Editing a nanobody against an SRPBCC family protein

The target is an SRPBCC family protein from Actinomycetota.

Target sequence: MVEKLEISRAIAASPDAVYAAVADVTRMGEWSQECYACEWHEGFDGPVVGATFEGHNRNGEREWTTQGKVVEADPGRAFTFECSMRDFHYATWGYRIEGTPTGCRVTEWTEDLRPPEGLEFSKKISGVQDRTARNRETISGTLERLAAALEN

Starting nanobody, numbered sequentially along the chain: QVQLQESGGGLVQPGSSLRLSCAASGFSKDFGFMHWVRQAPGKGPEWVSIISRSGRHTNYATSVKGRFSISRDNPSKTLYLQMNSLRPEDSAVYYCARADPGIGYLVSDPDALPYRGQGTQVTVSS

Modelled complex:
């Protein structure tokens, strides 16, 4: 089953500050619940469309890697990347940023593209039995940590 | 062409220490996350350890945690494995390894780590 999720939060920081934070994948470990380290692949040093990166993820004793490809990089507005494993685009993740008088409203969203057998593989790799429920929890935690990092 | 060359193995007594080295060379510019894998005679390969590009993030198989320490020197493109308190069950050929660039993988699955050197033999004789 393909699942689309999005959750929004007000953040008392400028749209440019939020964009700079979320578009720098090397900082993803500061607020992501599962990704603890990300590195641009050689030849890339920032968020441009077509740039690729490797993410390292953890859940308890389980670790796995994912490949990211930037597909939207609109400063102060949006940052979107495709996630793949073994050349299969299994999810898209993104941020939308809308300015407000007191900062911005930040939406983190994801679309899970895995067929049933891909969902079973994901359970084996990550140990997460309900990826939709976990994603809902981790998006909320990510936005909370992002706000904490940028509002101070 | 990426080339990995392990060294530092040998025959030692139980309780000894050894330090393995892995030199990376070739045309590859991606000296990112690196691993150690080992294979004992008649057994399948076993993942041992991982280190991130910066060296800040490490992890180990349960069987070696607390005894082995992975490190790296990026200017010289060299990876190390310090092995302390060696046991007979640590006897194996040790390989440094990496995954295919651009492919996600399960870190603890040695079949996901096809890029290896020729290995260095460690033998711990009781």
């Amino acid at each position: 089953m393909v699942e689309k999720l999005e959750i929004s939060r007000a953040i008392a920081a400028s749209p440019d500050a939020v964009y700079a934070a979320v578009a720098d994948v090397t900082r993803m470990g500061e607020w992501s619940q599962e990704c603890y380290a990300c590195e641009w692949h050689e030849g890339f040093d920032g968020p441009v469309v077509g740039a690729t990166f490797e993410g390292h993820n953890r859940n308890g004793e389980r670790e796995w890697t994912t490949q990211g490809k930037v597909v939207e990089a609109d400063p102060g507005r949006a940052f979107t990347f495709e996630c793949s494993m073994r050349d299969f685009h299994y999810a898209t993740w993104g941020y939308r940023i809308e300015g407000t008088p007191t900062g911005c409203r930040v939406t983190e969203w994801t679309e899970d593209l895995r067929p049933p057998e891909g969902l079973e593989f994901s359970k084996k790799i990550s140990g997460v039995q309900d990826r939709t429920a976990r994603n809902r929890e981790t998006i909320s935690g990510t936005l909370e940590r992002l706000a904490a990092a940028l509002e101070n | 062409q990426v080339q990995l060359q392990e060294s530092g193995g040998g025959l030692v007594q139980p309780g000894s220490s050894l330090r393995l080295s892995c030199a990376a060379s070739g045309f590859s510019k991606d000296f990112g996350f690196m691993h150690w894998v080992r294979q004992a005679p008649g057994k399948g390969p076993e993942w041992v350890s991982i280190i991130s590009r910066s060296g800040r993030h490490t992890n180990y198989a349960t069987s070696v945690k607390g005894r082995f320490s992975i490190s790296r020197d990026n200017p010289s493109k060299t990876l190390y494995l310090q092995m302390n308190s060696l046991r007979p069950e640590d006897s194996a050929v040790y390989y440094c390894a990496r995954a295919d660039p651009g492919i996600g993988y399960l870190v603890s699955d040695p079949d996901a780590l096809p890029y290896r050197g020729q290995g260095t033999q460690v033998t711990v004789s009781s």

Nothing here was tested in the laboratory, so all structures and effects on binding are computed predictions.

The first variant, H57→V + G102→L + G104→Y, ranks about level with the starting nanobody, which remains the current lead. In CDR2, H57 rests against target Y36, whereas V57 meets target T26 and A37. In CDR3, L102 only grazes target R86, and Y104 replaces glycine's faint contacts with packing on target W64. The nanobody shifts, losing the hydrogen bonds from N59 to target E63 and from Y105 to target T65. New packing may offset those losses.

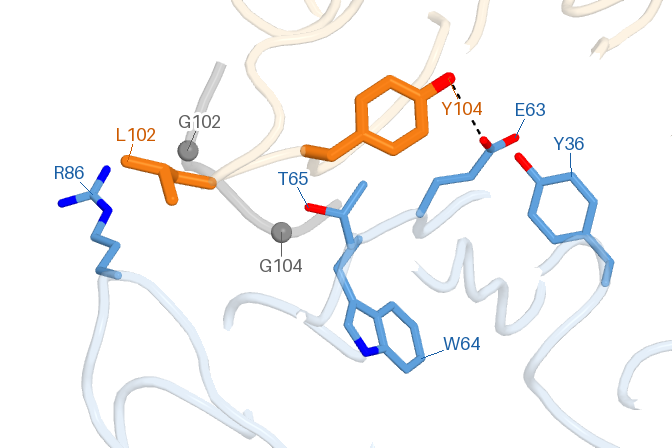
G104→Y and G102→L near target E63, W64, T65 and R86, with the old binder laid onto the new pose, old side chains gray, new ones orange and target residues blue. The close-ups each come from a single predicted structure, whose polar contacts are dashed; only those that persist from model to model count as bonds in the text.

N59→F is predicted to diminish binding. Asparagine hydrogen-bonds to target E63, which a phenyl ring cannot do. The variant has no reliable modelled pose, so the loss of that polar partnership is only a likely explanation.

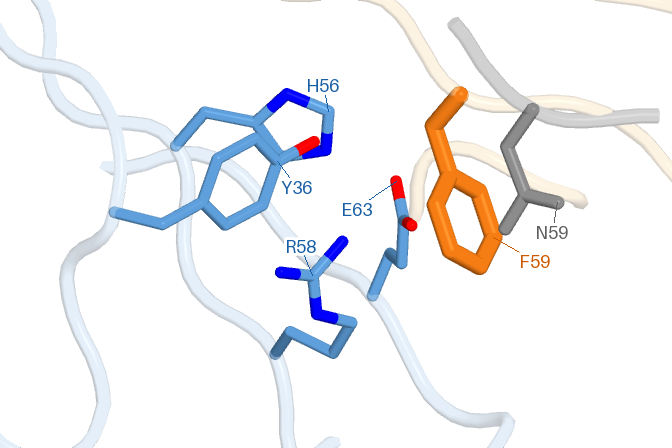
N59→F beside target Y36, H56, R58 and E63.

F33→A + R53→K + G102→N is predicted to be neutral. Alanine gives up the ring's packing on target E39 and H56. K53 keeps a backbone hydrogen bond to target E39 and adds a bond to the backbone of target W40, but lacks arginine's salt bridge. N102, like glycine, hardly reaches the target. Gains and losses may cancel, and none of these edits is kept.

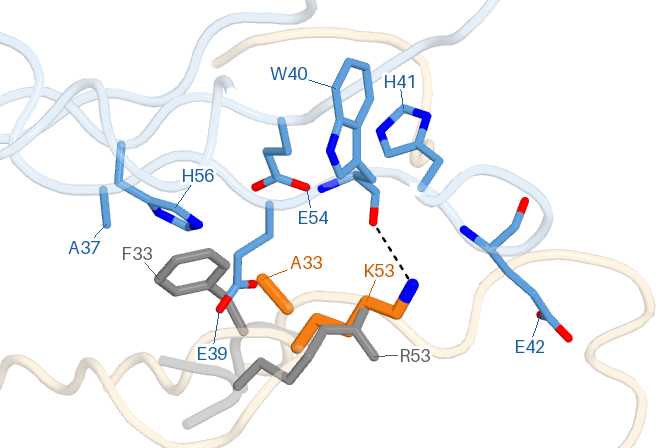
R53→K and F33→A with target E39, W40, E54 and H56.

With Y105→S, the nanobody is predicted to bind more weakly. Y105 both hydrogen-bonds through its backbone to target T65 and packs against it. Serine could in principle keep the backbone bonds, yet the variant cannot be placed with confidence, suggesting that the ring helps seat this stretch of CDR3.

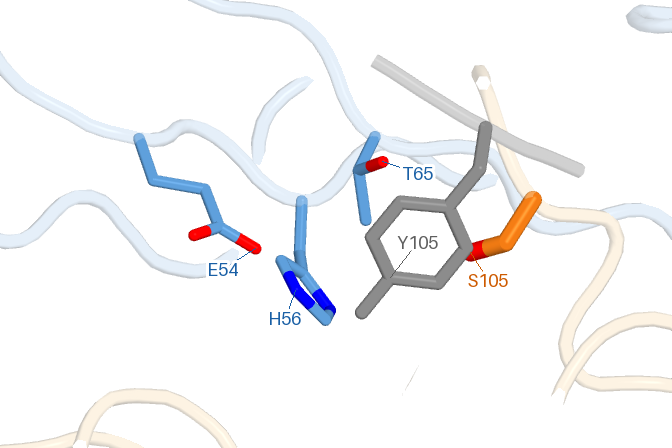
Y105→S near target E54, H56 and T65.

F33→E ranks lower than the current lead. The edit swaps a ring lying against target E39 and H56 for a negative charge, and no dependable pose emerges. Since alanine is tolerated here in combination, repulsion from target E39 and E54 seems a better explanation than loss of the ring alone.

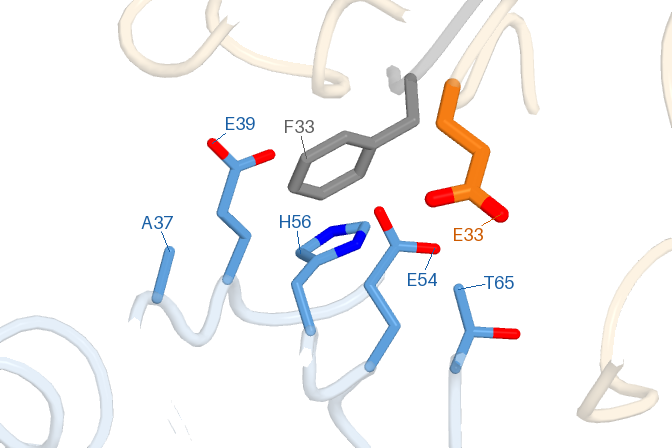
F33→E among target A37, E39, E54 and H56.

The triple edit G102→I + I103→F + G104→V is predicted to be deleterious. In the current lead, I103 leans on target R86 while the flanking glycines skim the surface. The variant's placement is uncertain. Two branched side chains in place of glycines may restrict the loop, but no single edit can be blamed.

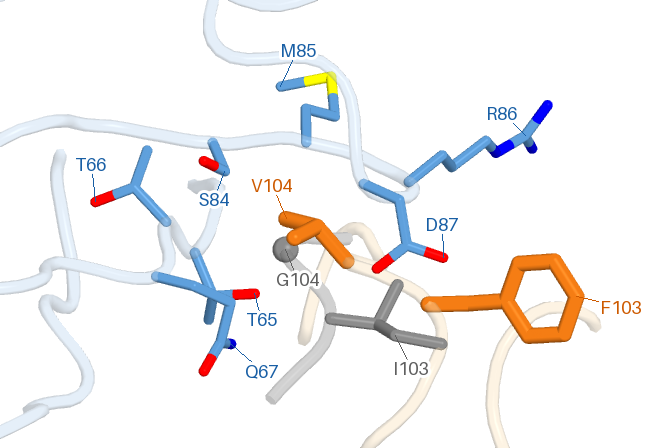
G104→V and I103→F near target T65, Q67, M85 and R86.

I103→Y leaves predicted binding essentially unchanged. Tyrosine preserves the contact with target R86 and adds packing and a hydrogen bond to target D87. The extra contacts bring no evident advantage, and isoleucine stays.

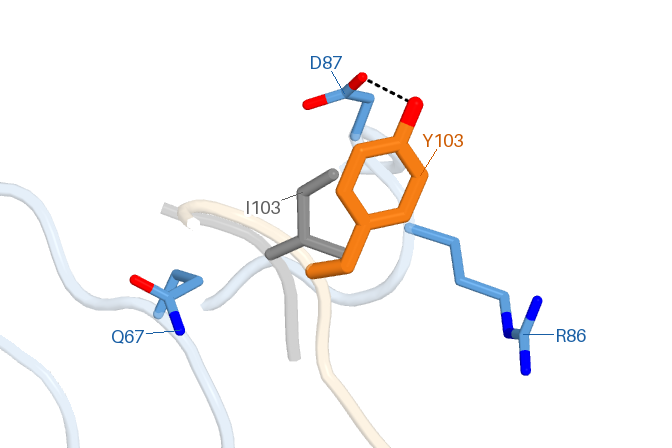
I103→Y with target Q67, R86 and D87.

K29→G + G102→H + L106→I is predicted to boost binding, and this variant becomes the current lead. Where glycine made only glancing contact, H102 packs against target H41 and hydrogen-bonds to it. The neighbouring P101 gains backbone hydrogen bonds to target H41 and Q67. I106 meets target I125 as leucine did, while G29 largely lets go of target E42 and I103 stops packing on target R86. The new bonds around target H41 plausibly drive the gain, although the edits are not tested separately.

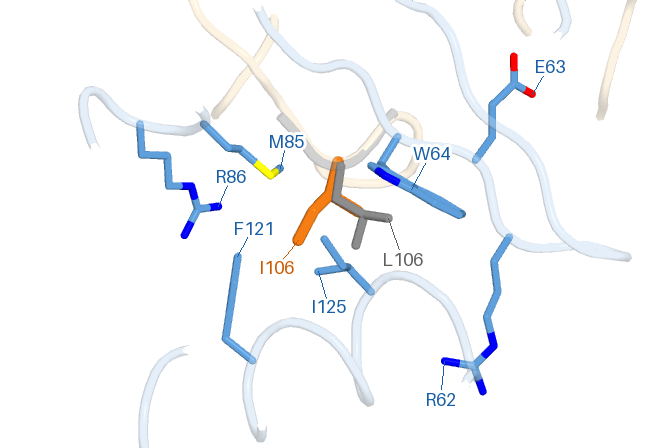
L106→I near target W64, F121 and I125.

D30→S ranks higher and is carried forward into the current lead. The backbone of D30 bonded to target E42 in the starting design, but by this stage neither aspartate nor serine holds a steady contact. The contacts therefore do not explain the result, though removing a negative charge near an acidic surface could help.

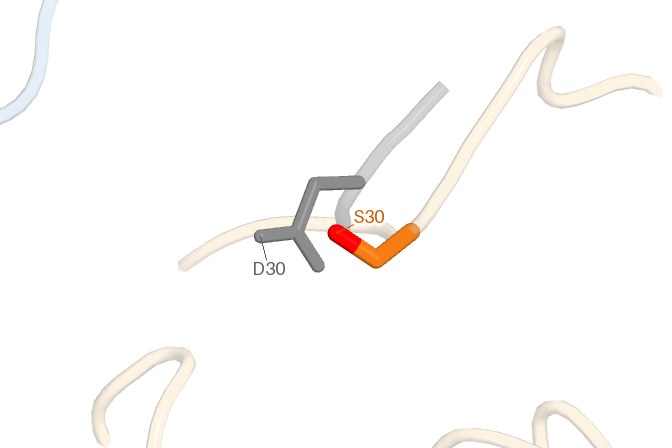
D30→S, with no target residue close enough to draw.

N59→P + H102→Y + G104→Y is predicted to be strongly deleterious. It removes the side chains that hydrogen-bond to target E63 and H41 and puts a large ring where glycine lay near target T65 and M85. Proline may also distort the nanobody's backbone. With no trustworthy pose, these possible causes cannot be separated.

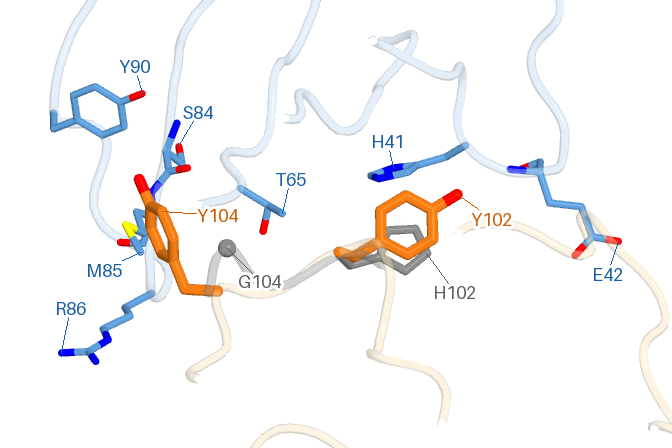
G104→Y and H102→Y, with the variant laid onto the earlier design's pose near target H41, T65, M85 and Y90.

The H57→Q variant is predicted to bind more weakly. Glutamine still lies against target Y36, and R53 gains a backbone hydrogen bond to target E39, but F33 loses the contact it has with that tyrosine in the current lead. The flat histidine ring may support this local packing better than a flexible amide does.

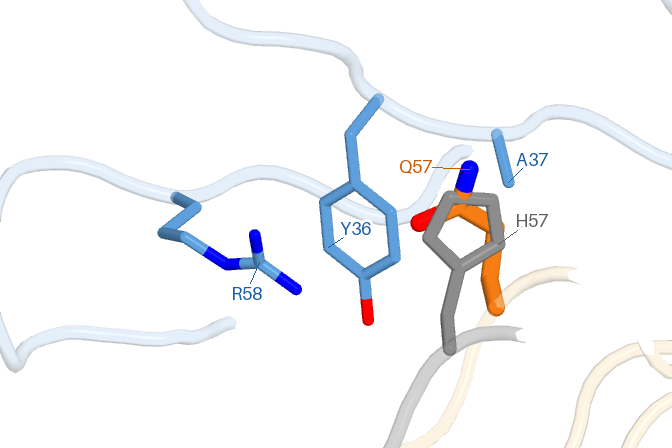
H57→Q beside target Y36, A37 and R58.

G104→T is predicted to diminish binding. Unlike glycine, threonine hydrogen-bonds to target Y90 and the backbone of target T65. However, the nanobody moves, breaking the bond from H102 to target H41 and a salt bridge from framework K65 to target E61. The local gains appear to cost more elsewhere than they return.

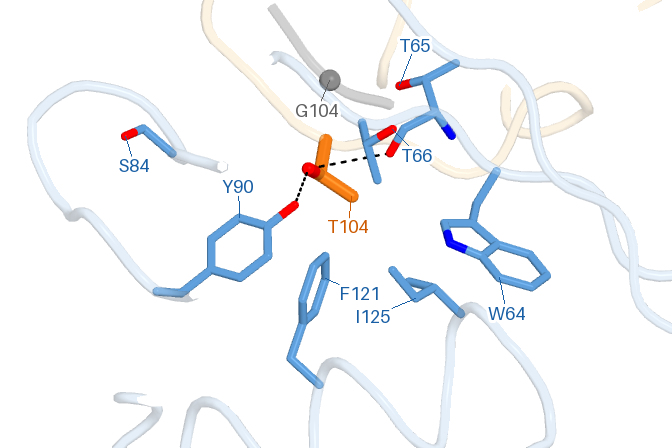
G104→T among target W64, T65, Y90 and F121.

With F33→W, the nanobody is predicted to bind more tightly, and the edit joins the current lead. Tryptophan covers the same target residues as phenylalanine, namely Y36, A37, E39 and H56, and adds a hydrogen bond to E39. Elsewhere, nanobody D109 gains a salt bridge to target R86. The indole probably suits this partly aromatic, partly acidic patch because it offers both a broad face and an NH donor.

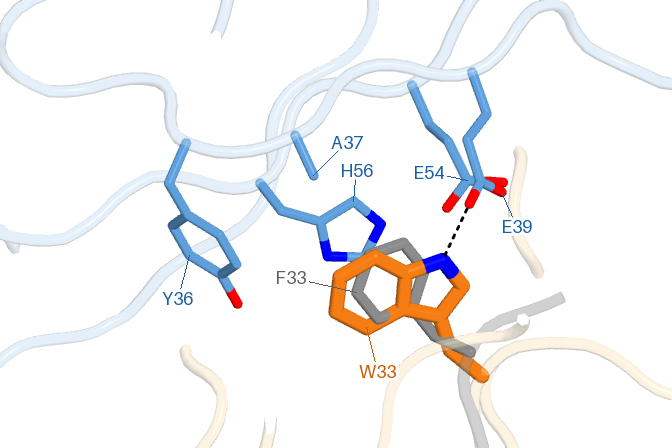
F33→W against target Y36, A37, E39 and H56.

W33→A + G104→A + I106→L ranks far lower. A33 loses tryptophan's packing and hydrogen bond, A104 makes only light contacts, and L106 packs on target I125 alone where isoleucine also reaches target F121. The pose changes, taking away the R53 salt bridge to target E39 and the H57 contact with target Y36. Losing the indole probably contributes, but the other edits may share the cost.

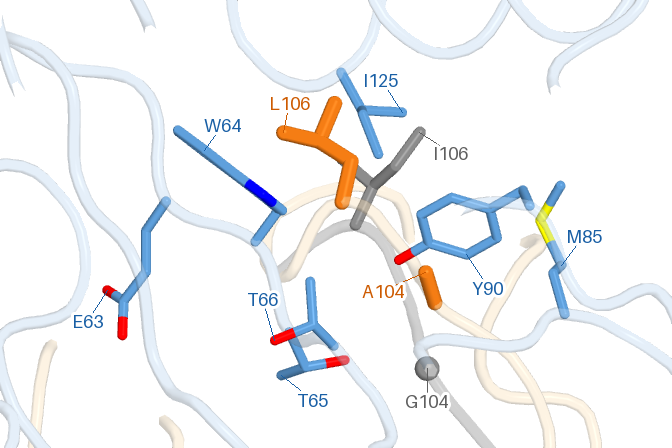
I106→L and G104→A near target W64, T65, M85 and I125.

N59→R is predicted to be deleterious. Arginine replaces the hydrogen bond to target E63 with salt bridges to target E61 and E63 and a bond to the backbone of target G60. It also brings its positive charge close to target R58, and the bridge from D109 to target R86 disappears. Those penalties may outweigh the attractive new pairings.

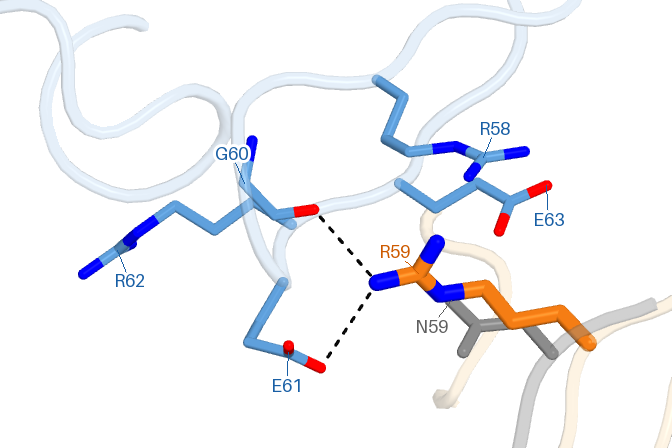
N59→R with target R58, G60, E61 and E63.

G29→A + R53→Q + G104→L is predicted to diminish binding sharply. A29, like glycine, only brushes target E42. Q53 forms hydrogen bonds with target E39 and W40 but cannot keep the salt bridge. L104 reaches a hydrophobic cluster of target M85, Y90, F121 and I125, yet the nanobody is displaced: W33 and H57 come away from target Y36, and W33 loses its bond to target E39. Both the lost charge and the added bulk could be responsible.

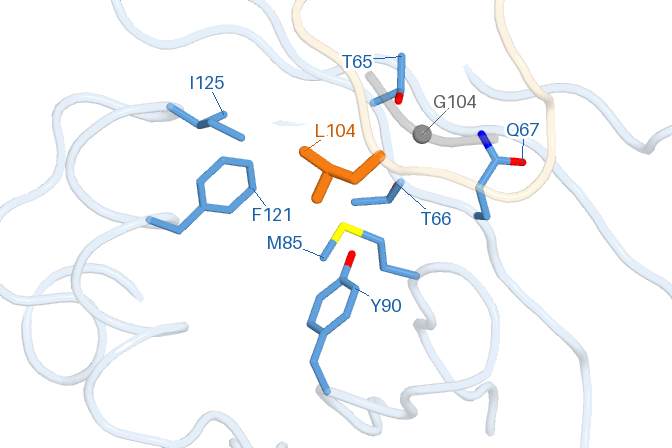
G104→L among target M85, Y90, F121 and I125.

G29→H is predicted to be neutral, so glycine is retained. Glycine scarcely contacts target E42, and histidine finds no lasting partner, as might be expected at the rim of an interface.

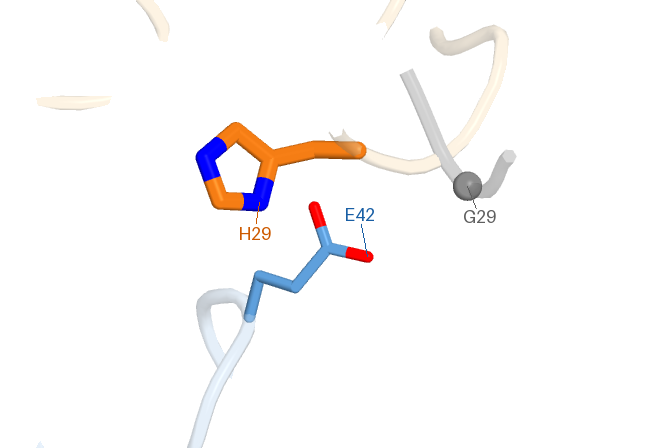
G29→H near target E42.

The P101→Y variant is predicted to bind much more weakly. Tyrosine keeps the backbone hydrogen bonds to target H41 and Q67, and I103 regains its packing on target R86, so the contacts do not account for the drop. One possibility is that proline's rigid ring holds CDR3 in a useful shape.

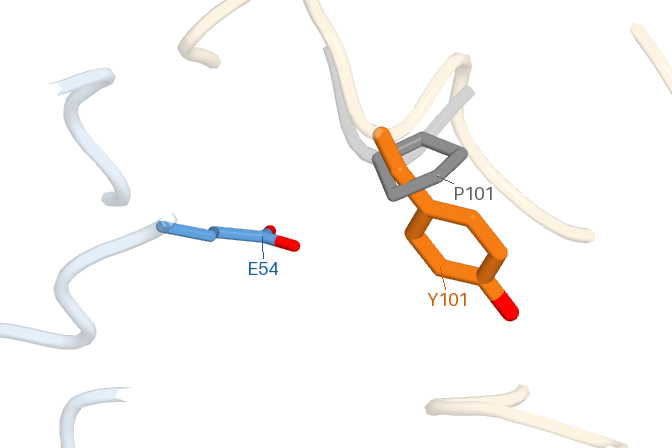
P101→Y near target E54.

The best design overall carries K29→G + D30→S + F33→W + G102→H + L106→I. It ranks far higher than the starting nanobody, and its interface is predicted with confidence.

Final sequence: QVQLQESGGGLVQPGSSLRLSCAASGFSGSFGWMHWVRQAPGKGPEWVSIISRSGRHTNYATSVKGRFSISRDNPSKTLYLQMNSLRPEDSAVYYCARADPHIGYIVSDPDALPYRGQGTQVTVSS

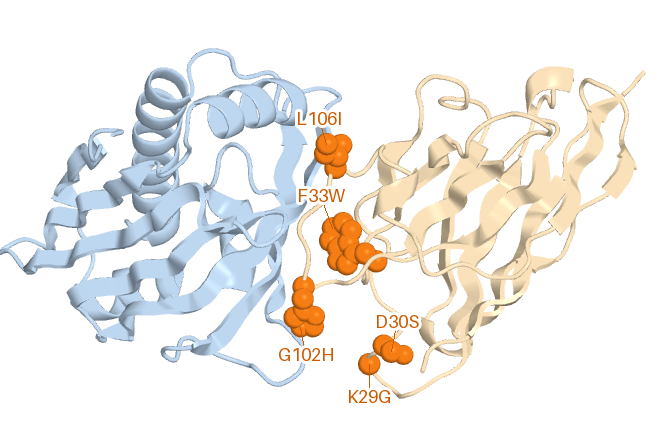
The whole final complex, with the target pale blue, the nanobody pale orange and side chains that differ from the start as orange spheres.

Against this target, the predictions favor a binder that combines aromatic packing with well-placed hydrogen bond donors. W33 covers the patch around target Y36 and E39, flanked by H57 on the tyrosine and positively charged R53 on the glutamate. A small amide at binder position 59 suits target E63, while binder K65 and D109 pair with the opposite charges of target E61 and R86. In CDR3, the favored arrangement has proline at 101 and histidine at 102 beside target H41, Y105 and V107 pairing backbone to backbone with target T65 and E63, and an aliphatic side chain at 106 against target F121 and I125. Binder positions 29 and 103 appear more tolerant.

The predictions disfavor an acid at binder position 33, glutamine at 57, phenylalanine or arginine at 59, tyrosine at 101 and serine at 105. They also favor keeping glycine at 104, since every variant that replaces it has a shifted or uncertain pose and none ranks higher. An added contact is thus best judged by whether the rest of the modelled interface survives it.